Biochemist: The target is a MoaF-related domain-containing protein from Nocardia, possibly just one domain of it, and the binder is a nanobody.

Target: MTDAALPRPAAGWSARLYSTEERGSSMALRVFGSRFLAYMDDYVAALGYESEFRLTITVLEGADAGRRETVEIAMVELRPGLFFNTWRERCGTVVMQIADFPNGVVRAVFVPAGGEAVIRSGTLRLLGTDRDD

Starting nanobody: QVQLQESGGGLVQPGGSLRLSCAASGLISDKDYASWYRQAPGKERELVATTFLEIGRTQYADSVKGRFTISRDNAKNTVSLQMNSLKPEDTAVYYCNLIRFYGTRDDNYWGQGTQVTVSS

The two are predicted to dock like this:
Amino acid sequence: MTDAALPRPAAGWSARLYSTEERGSSMALRVFGSRFLAYMDDYVAALGYESEFRLTITVLEGADAGRRETVEIAMVELRPGLFFNTWRERCGTVVMQIADFPNGVVRAVFVPAGGEAVIRSGTLRLLGTDRDD
Amino acid sequence: QVQLQESGGGLVQPGGSLRLSCAASGLISDKDYASWYRQAPGKERELVATTFLEIGRTQYADSVKGRFTISRDNAKNTVSLQMNSLKPEDTAVYYCNLIRFYGTRDDNYWGQGTQVTVSS
């Protein structure tokens, strides 16, 4: 019954760094503990990926500008830096997101409670990263 | 602990101009998301203009494009809204907003508001 507890988690598990390109230079990028600006078709939001299971959404532009909420997110890494993410918002909307953090692109399907799915595409730009205090 | 105070509101005739100013009690940085919102009686608050200098982004609500200009002066810790060609539908309380990001957290600061009335 005992799993041998894993001897230790892999170094950098939650702080894994990914390579990205900026003006022809490689840059380091962390997803967990980072906040990204999402520039979508009809809105802008800051997305704080606080952990692999906690996301804070701050809507900066669009019809819902000013809205802030924290949701439970499920994140699946399909390959290094490319994630399939899902969460439910307070209003009942389910979001399914494909985020390619190193390349700064995102697509998402928004399924409102009792409504039709809306597909949005956009870009992601790193805004900031938590400090290890 | 940034405190925001708007000024420059008042009564103006249609077609007139006003310049709103928002003074911050502390330093404003390029990493701050600065905005103007407005709220008319009986309506929900709406975004009017926003600027985020870290990436050079400035955006306006469709209803004010070409008439309003947001600007900021970091040396004076101010955010301003120049409002030209004012219309009666611009009548509202205007609020300054600053969102400061640090990591996955943010602080959201609001001013007390300044009344703009556009009437003959």
């Amino acid at each position: 019954m005992t799993d041998a507890a894993l001897p230790r988690p892999a170094a950098g598990w939650s702080a894994r760094l990914y390579s990205t390109e900026e003006r022809g230079s490689s840059m380091a990028l962390r997803v967990f503990g980072s906040r990204f600006l999402a520039y979508m078709d009809d809105y802008v939001a800051a997305l704080g990926y606080e952990s692999e299971f906690r996301l804070t959404i701050t809507v900066l532009e669009g019809a819902d500008a000013g809205r802030r909420e924290t949701v439970e997110i499920a994140m699946v890494e399909l390959r290094p830096g490319l994630f399939f993410n899902t969460w439910r918002e307070r209003c009942g909307t389910v979001v399914m997101q494909i985020a390619d953090f190193p390349n700064g692109v995102v697509r998402a399907v928004f399924v409102p409670a009792g409504g039709e799915a809306v597909i949005r595409s956009g870009t992601l730009r790193l805004l900031g990263t938590d400090r290890d205090d | 602990q940034v405190q925001l105070q708007e000024s420059g509101g008042g009564l103006v005739q249609p077609g007139g101009s006003l310049r709103l100013s928002c003074a911050a009690s502390g330093l404003i940085s390029d990493k701050d998301y600065a905005s103007w919102y407005r709220q008319a009686p009986g309506k929900e608050r709406e975004l009017v203009a926003t600027t985020f200098l870290e990436i050079g982004r400035t955006q306006y609500a469709d209803s004010v494009k070409g008439r309003f200009t947001i600007s900021r002066d970091n040396a004076k810790n101010t955010v301003s809204l120049q409002m030209n060609s004012l219309k009666p539908e611009d009548t509202a309380v205007y609020y300054c907003n600053l969102i400061r990001f640090y990591g996955t957290r943010d602080d959201n600061y609001w001013g007390q508001g300044t009344q703009v009335t556009v009437s003959s």

How do they fit together?

Structural biologist: All structures and binding effects here come from calculation rather than experiment. Numbering each chain sequentially, the nanobody lies across the target's strands. Its CDR3 reaches target Arg35, Arg68 and Asp130, while CDR1, CDR2 and the framework gather around target Leu60, Glu61 and Ala65. CDR2 also covers target Leu37 and Tyr39.

Biochemist: What does D106L do in CDR3?

Structural biologist: The predicted effect is strongly negative. Binder Asp106 forms salt bridges with target Arg35 and Arg68 and a hydrogen bond to Thr58. With leucine, the complex cannot be placed reliably, probably because these polar partners need a polar neighbor.

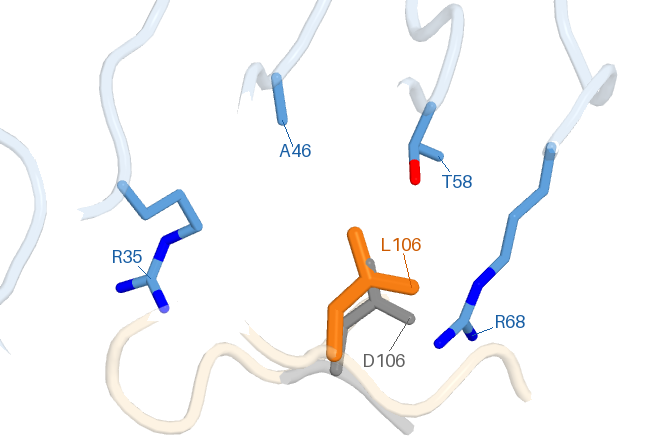
D106L near target Arg35, Thr58 and Arg68, with the old side chain gray, the new one orange and target residues blue. Throughout, dashed lines are the polar contacts of just the one model drawn; the text goes by what most predictions agree on, which may be fewer bonds.

Biochemist: And R57Q, in CDR2?

Structural biologist: It comes out far behind in the prediction. Binder Arg57 rests against target Tyr39 and forms a salt bridge with Glu61. Glutamine is shorter and uncharged, which may explain why no dependable binding mode emerges.

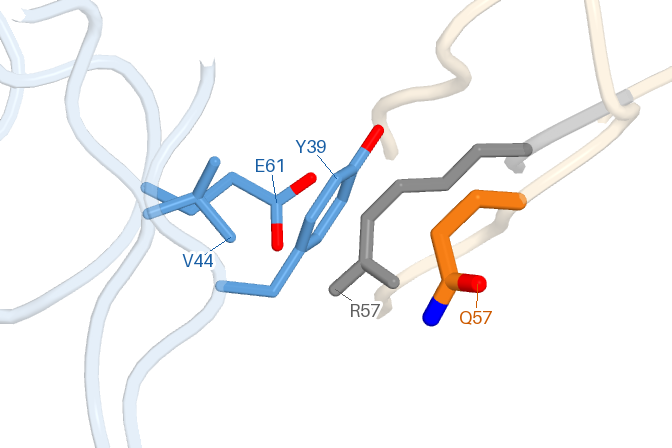
R57Q beside target Tyr39, Val44 and Glu61.

Biochemist: How about F52L in the same loop?

Structural biologist: That is expected to hurt badly. Leucine still meets target Leu37, as phenylalanine does, but binder Tyr37 and Leu47 lose target Ala65, and binder Thr50 loses Glu61. The larger ring may help seat this whole face.

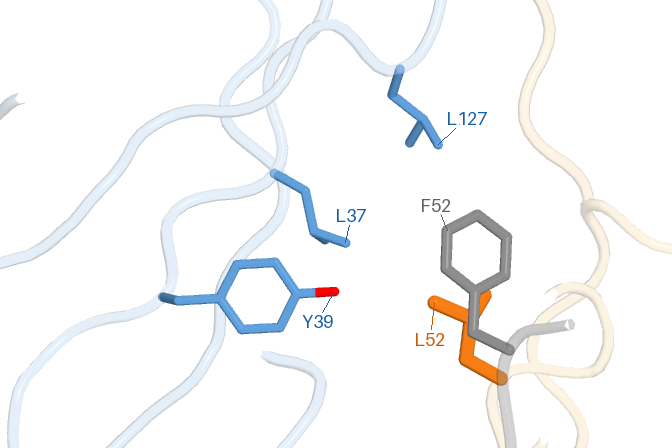
F52L with target Leu37, Tyr39 and Leu127.

Biochemist: What happens with K31M in CDR1?

Structural biologist: It is computed to be highly unfavorable. Binder Lys31 has no consistent target partner, yet methionine leaves the docking uncertain. The contacts don't explain this.

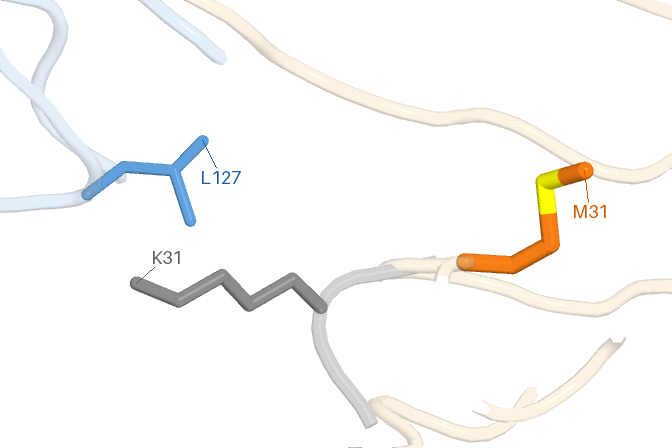
K31M near target Leu127, with the variant laid onto the earlier design's pose.

Biochemist: What about G103Y in CDR3?

Structural biologist: It is predicted to be deleterious. Binder Gly103 hydrogen-bonds through its backbone to target Arg35. Tyrosine instead lies against target Gly128 and Thr129, making backbone hydrogen bonds to Gly128 and Asp133. Other contacts appear, including a salt bridge from binder Lys31 to target Asp130, but binder Thr104 leaves target Gly33, Ser34 and Gly48. The gains apparently fail to repay the disturbed loop.

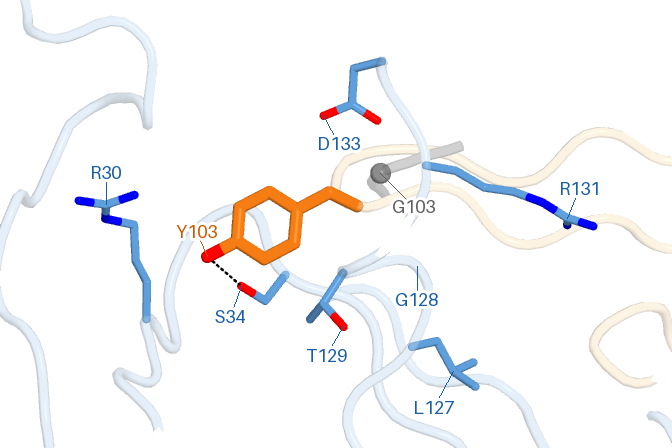
G103Y with target Ser34, Gly128, Thr129 and Asp133.

Biochemist: And G103T?

Structural biologist: The predicted effect is sharply negative. Threonine hydrogen-bonds to target Asp130, but the pose shifts. Binder positions 103 and 104 lose their backbone bonds to target Arg35, and binder Arg57 leaves target Tyr39. Both replacements suggest the loop needs glycine's small size or flexibility.

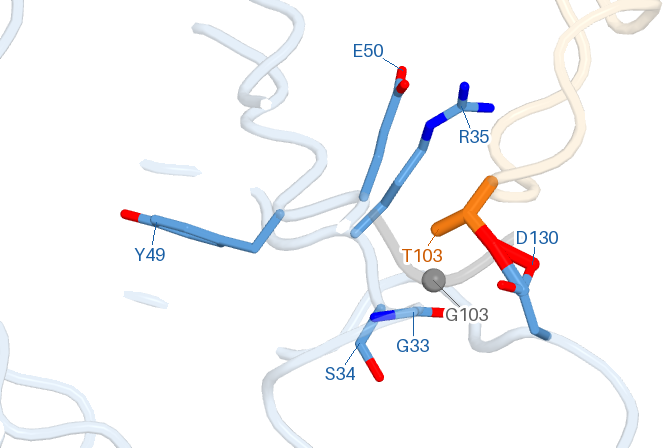
G103T near target Arg35 and Asp130, with the old binder laid onto the new pose.

Biochemist: How does R57Y fare in CDR2?

Structural biologist: It falls well behind in the prediction, with no trustworthy placement. Tyrosine offers bulk but, like glutamine, cannot replace the salt bridge to target Glu61. Positive charge seems to matter here.

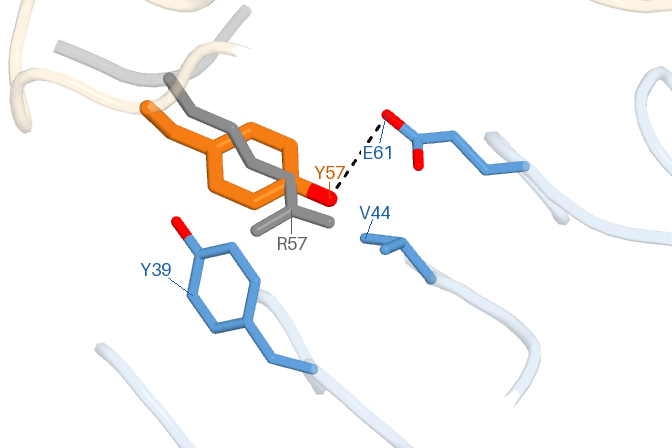
R57Y beside target Tyr39, Val44 and Glu61.

Biochemist: What does Y102D do in CDR3?

Structural biologist: It is expected to hurt considerably. Binder Tyr102 has no stable target contact, so no lost interaction accounts for the unresolved binding mode with aspartate. The starting design remains the current lead.

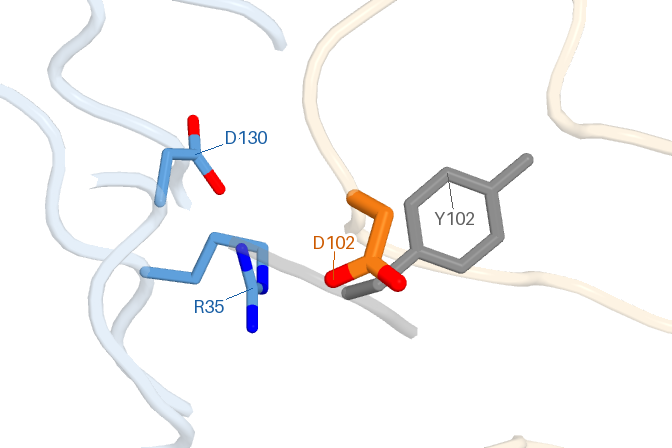
Y102D near target Arg35 and Asp130.

Biochemist: And Y33F in CDR1?

Structural biologist: That is predicted to be beneficial, and it becomes the current lead. Removing the hydroxyl sacrifices a hydrogen bond to target Glu61, while the ring stays against Leu60. Binder Phe52 gains contact with target Leu60, binder Glu54 with Leu127, and binder Phe101 with Thr58. Meanwhile binder Tyr37 loses target Ala65, binder Thr50 loses Glu61, and binder Asp106 loses its bond to Thr58. A plain ring may let the hydrophobic patch fit more closely.

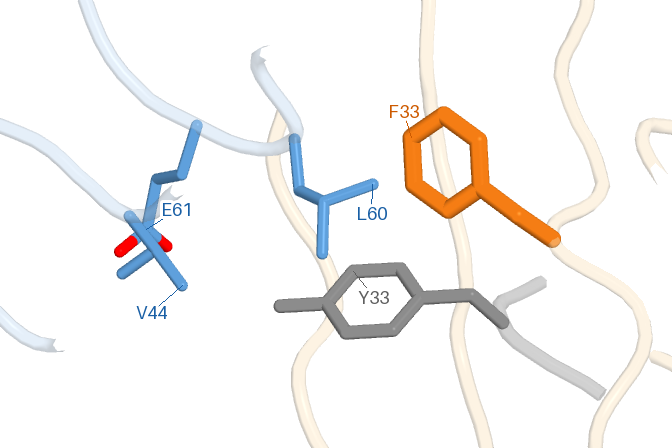
Y33F with target Val44, Leu60 and Glu61.

Biochemist: What does N108D in CDR3 do on that background?

Structural biologist: The predicted effect is positive, so the current lead is now Y33F/N108D. Binder Asn108 has no regular partner, whereas aspartate sits against target Arg68 and forms a salt bridge. Adding a complementary charge at almost the same size is the likely benefit.

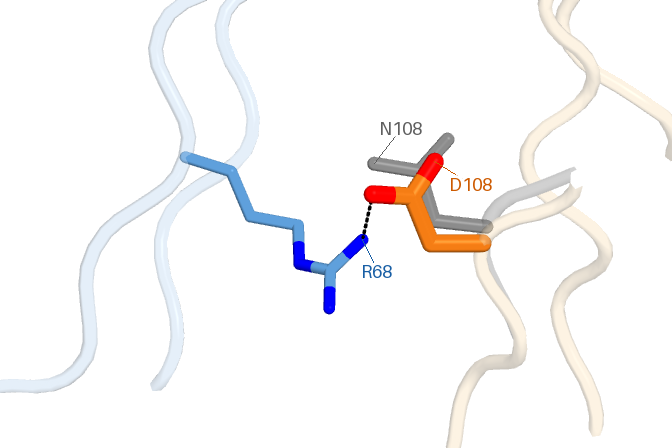
N108D beside target Arg68.

Biochemist: How about F101D, also in CDR3?

Structural biologist: It is computed to be very unfavorable. Binder Phe101 spans target Arg35, Ala46, Thr58, Leu60 and Leu127. With aspartate, no convincing complex forms in the model. Despite the nearby arginine, a small charged group probably suits this largely nonpolar surface poorly.

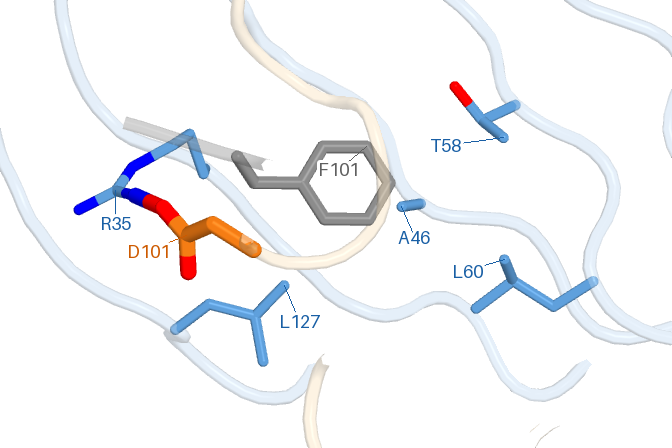
F101D among target Arg35, Ala46, Thr58, Leu60 and Leu127.

Biochemist: And D106Q?

Structural biologist: This design comes out ahead in the prediction, making Y33F/D106Q/N108D the current lead. Glutamine trades aspartate's salt bridges with target Arg35 and Arg68 for hydrogen bonds to Arg35 and Thr58. Target Arg68 gains hydrogen bonds from binder Tyr37 and Asn97 and contact with binder Ile99; binder Asp108 keeps its salt bridge, though it no longer nestles against that arginine. Taken with leucine's result, this suggests position 106 needs hydrogen bonding rather than charge, at least with Asp108 present.

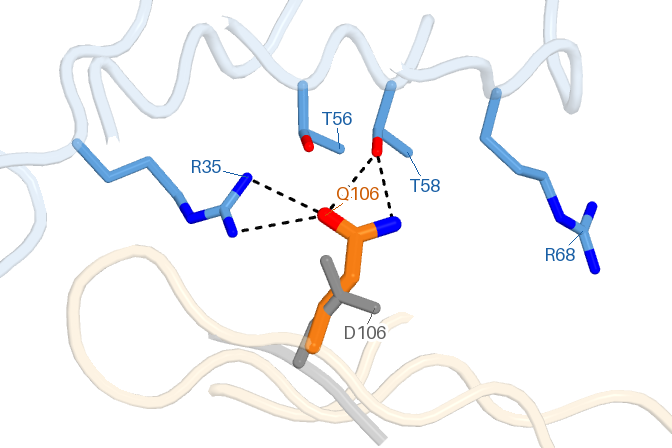
D106Q with target Arg35, Thr56, Thr58 and Arg68.

Biochemist: What happens with I99L in CDR3?

Structural biologist: It is predicted to be strongly deleterious. Binder Ile99 leans on target Arg68, whereas leucine only grazes Arg68 and Thr58. Binder Arg105 also loses its backbone hydrogen bond to target Arg35. The two side chains are isomers, so the branching probably matters for fit or loop shape.

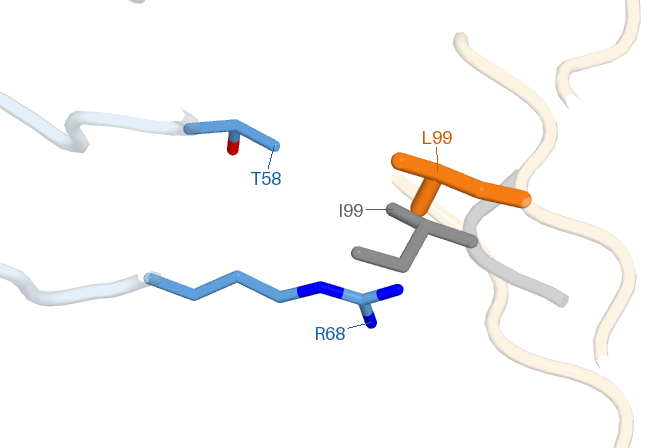
I99L near target Thr58 and Arg68.

Biochemist: And Q59S in CDR2?

Structural biologist: That is expected to hurt a great deal. Binder Gln59 lies along target Glu61 and hydrogen-bonds to the backbone of Gly62. Serine hardly reaches Glu61. Binder Phe52 swaps target Leu60 for Leu37 and Leu127, and binder Ile55 gains Arg125, but binder Glu54 loses its salt bridge to Arg125 and binder Tyr37 its bond to Arg68. Glutamine's reach seems to hold this face in position.

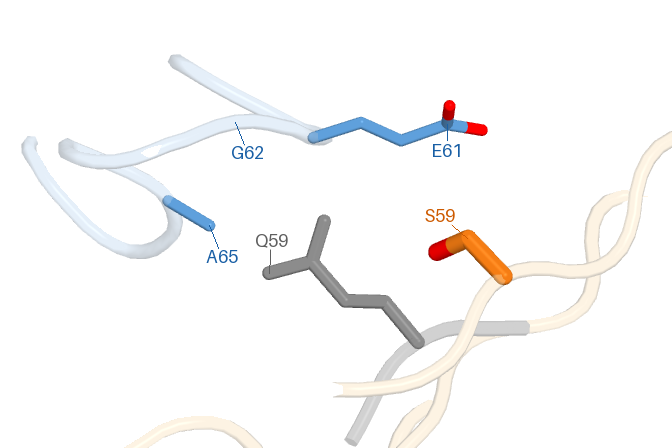
Q59S with target Glu61, Gly62 and Ala65.

Biochemist: What about F101Y in CDR3?

Structural biologist: The predicted effect is heavily negative, and the binding mode becomes uncertain. Tyrosine keeps the ring that covers target Ala46, Leu60 and Leu127, but adds a hydroxyl. Together with aspartate's result, this suggests the site rejects polar groups, although crowding could also contribute.

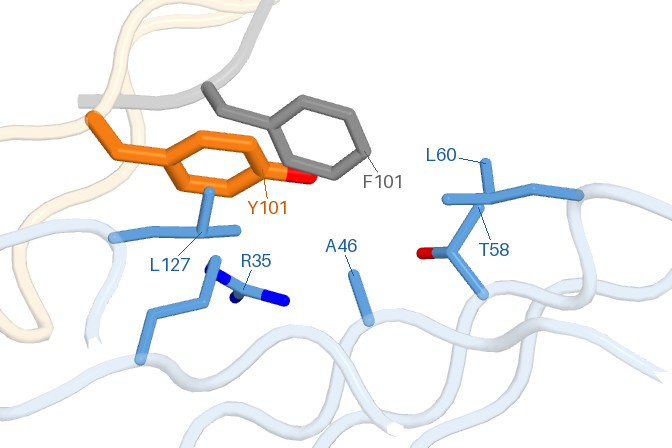
F101Y among target Arg35, Ala46, Thr58, Leu60 and Leu127.

Biochemist: Which design is best overall?

Structural biologist: Y33F/D106Q/N108D, which comes out far ahead of the start in the prediction and has a confidently modelled interface.

Final nanobody: QVQLQESGGGLVQPGGSLRLSCAASGLISDKDFASWYRQAPGKERELVATTFLEIGRTQYADSVKGRFTISRDNAKNTVSLQMNSLKPEDTAVYYCNLIRFYGTRQDDYWGQGTQVTVSS

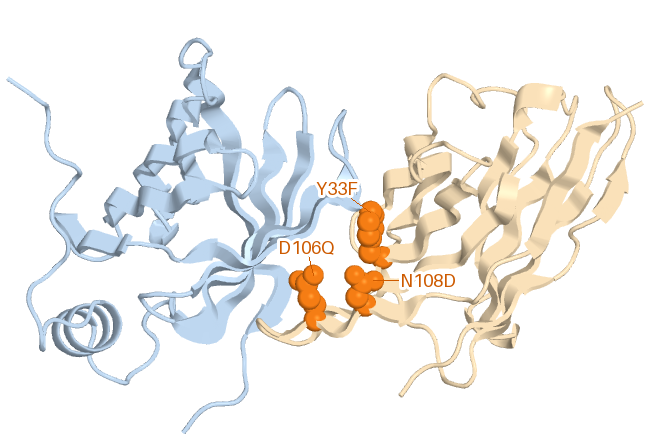
The whole final complex, with the target pale blue, the binder pale orange and the side chains that differ from the start as orange spheres.

Biochemist: So what does this target want from a binder?

Structural biologist: The predictions favor nonpolar aromatic rings around target Leu60, supplied by binder Phe33, Phe52 and Phe101. Target Glu61 is best met by the positive charge of binder Arg57 and the long polar side chain of Gln59. Around target Arg68, they favor an acid at binder position 108 and isoleucine at 99, with glutamine at 106 linking target Arg35 and Thr58. Binder Gly103 appears to preserve the loop that lets the backbone grip target Arg35 and sets binder Thr104 against target Gly33, Ser34 and Asp130.

They disfavor polar groups at binder position 101, leucine at 52, 99 or 106, uncharged residues at 57, a short side chain at 59 and anything larger than glycine at 103. Binder Lys31 and Tyr102 are also best retained, since the replacements tried there are predicted to hurt even though neither residue has a steady target contact.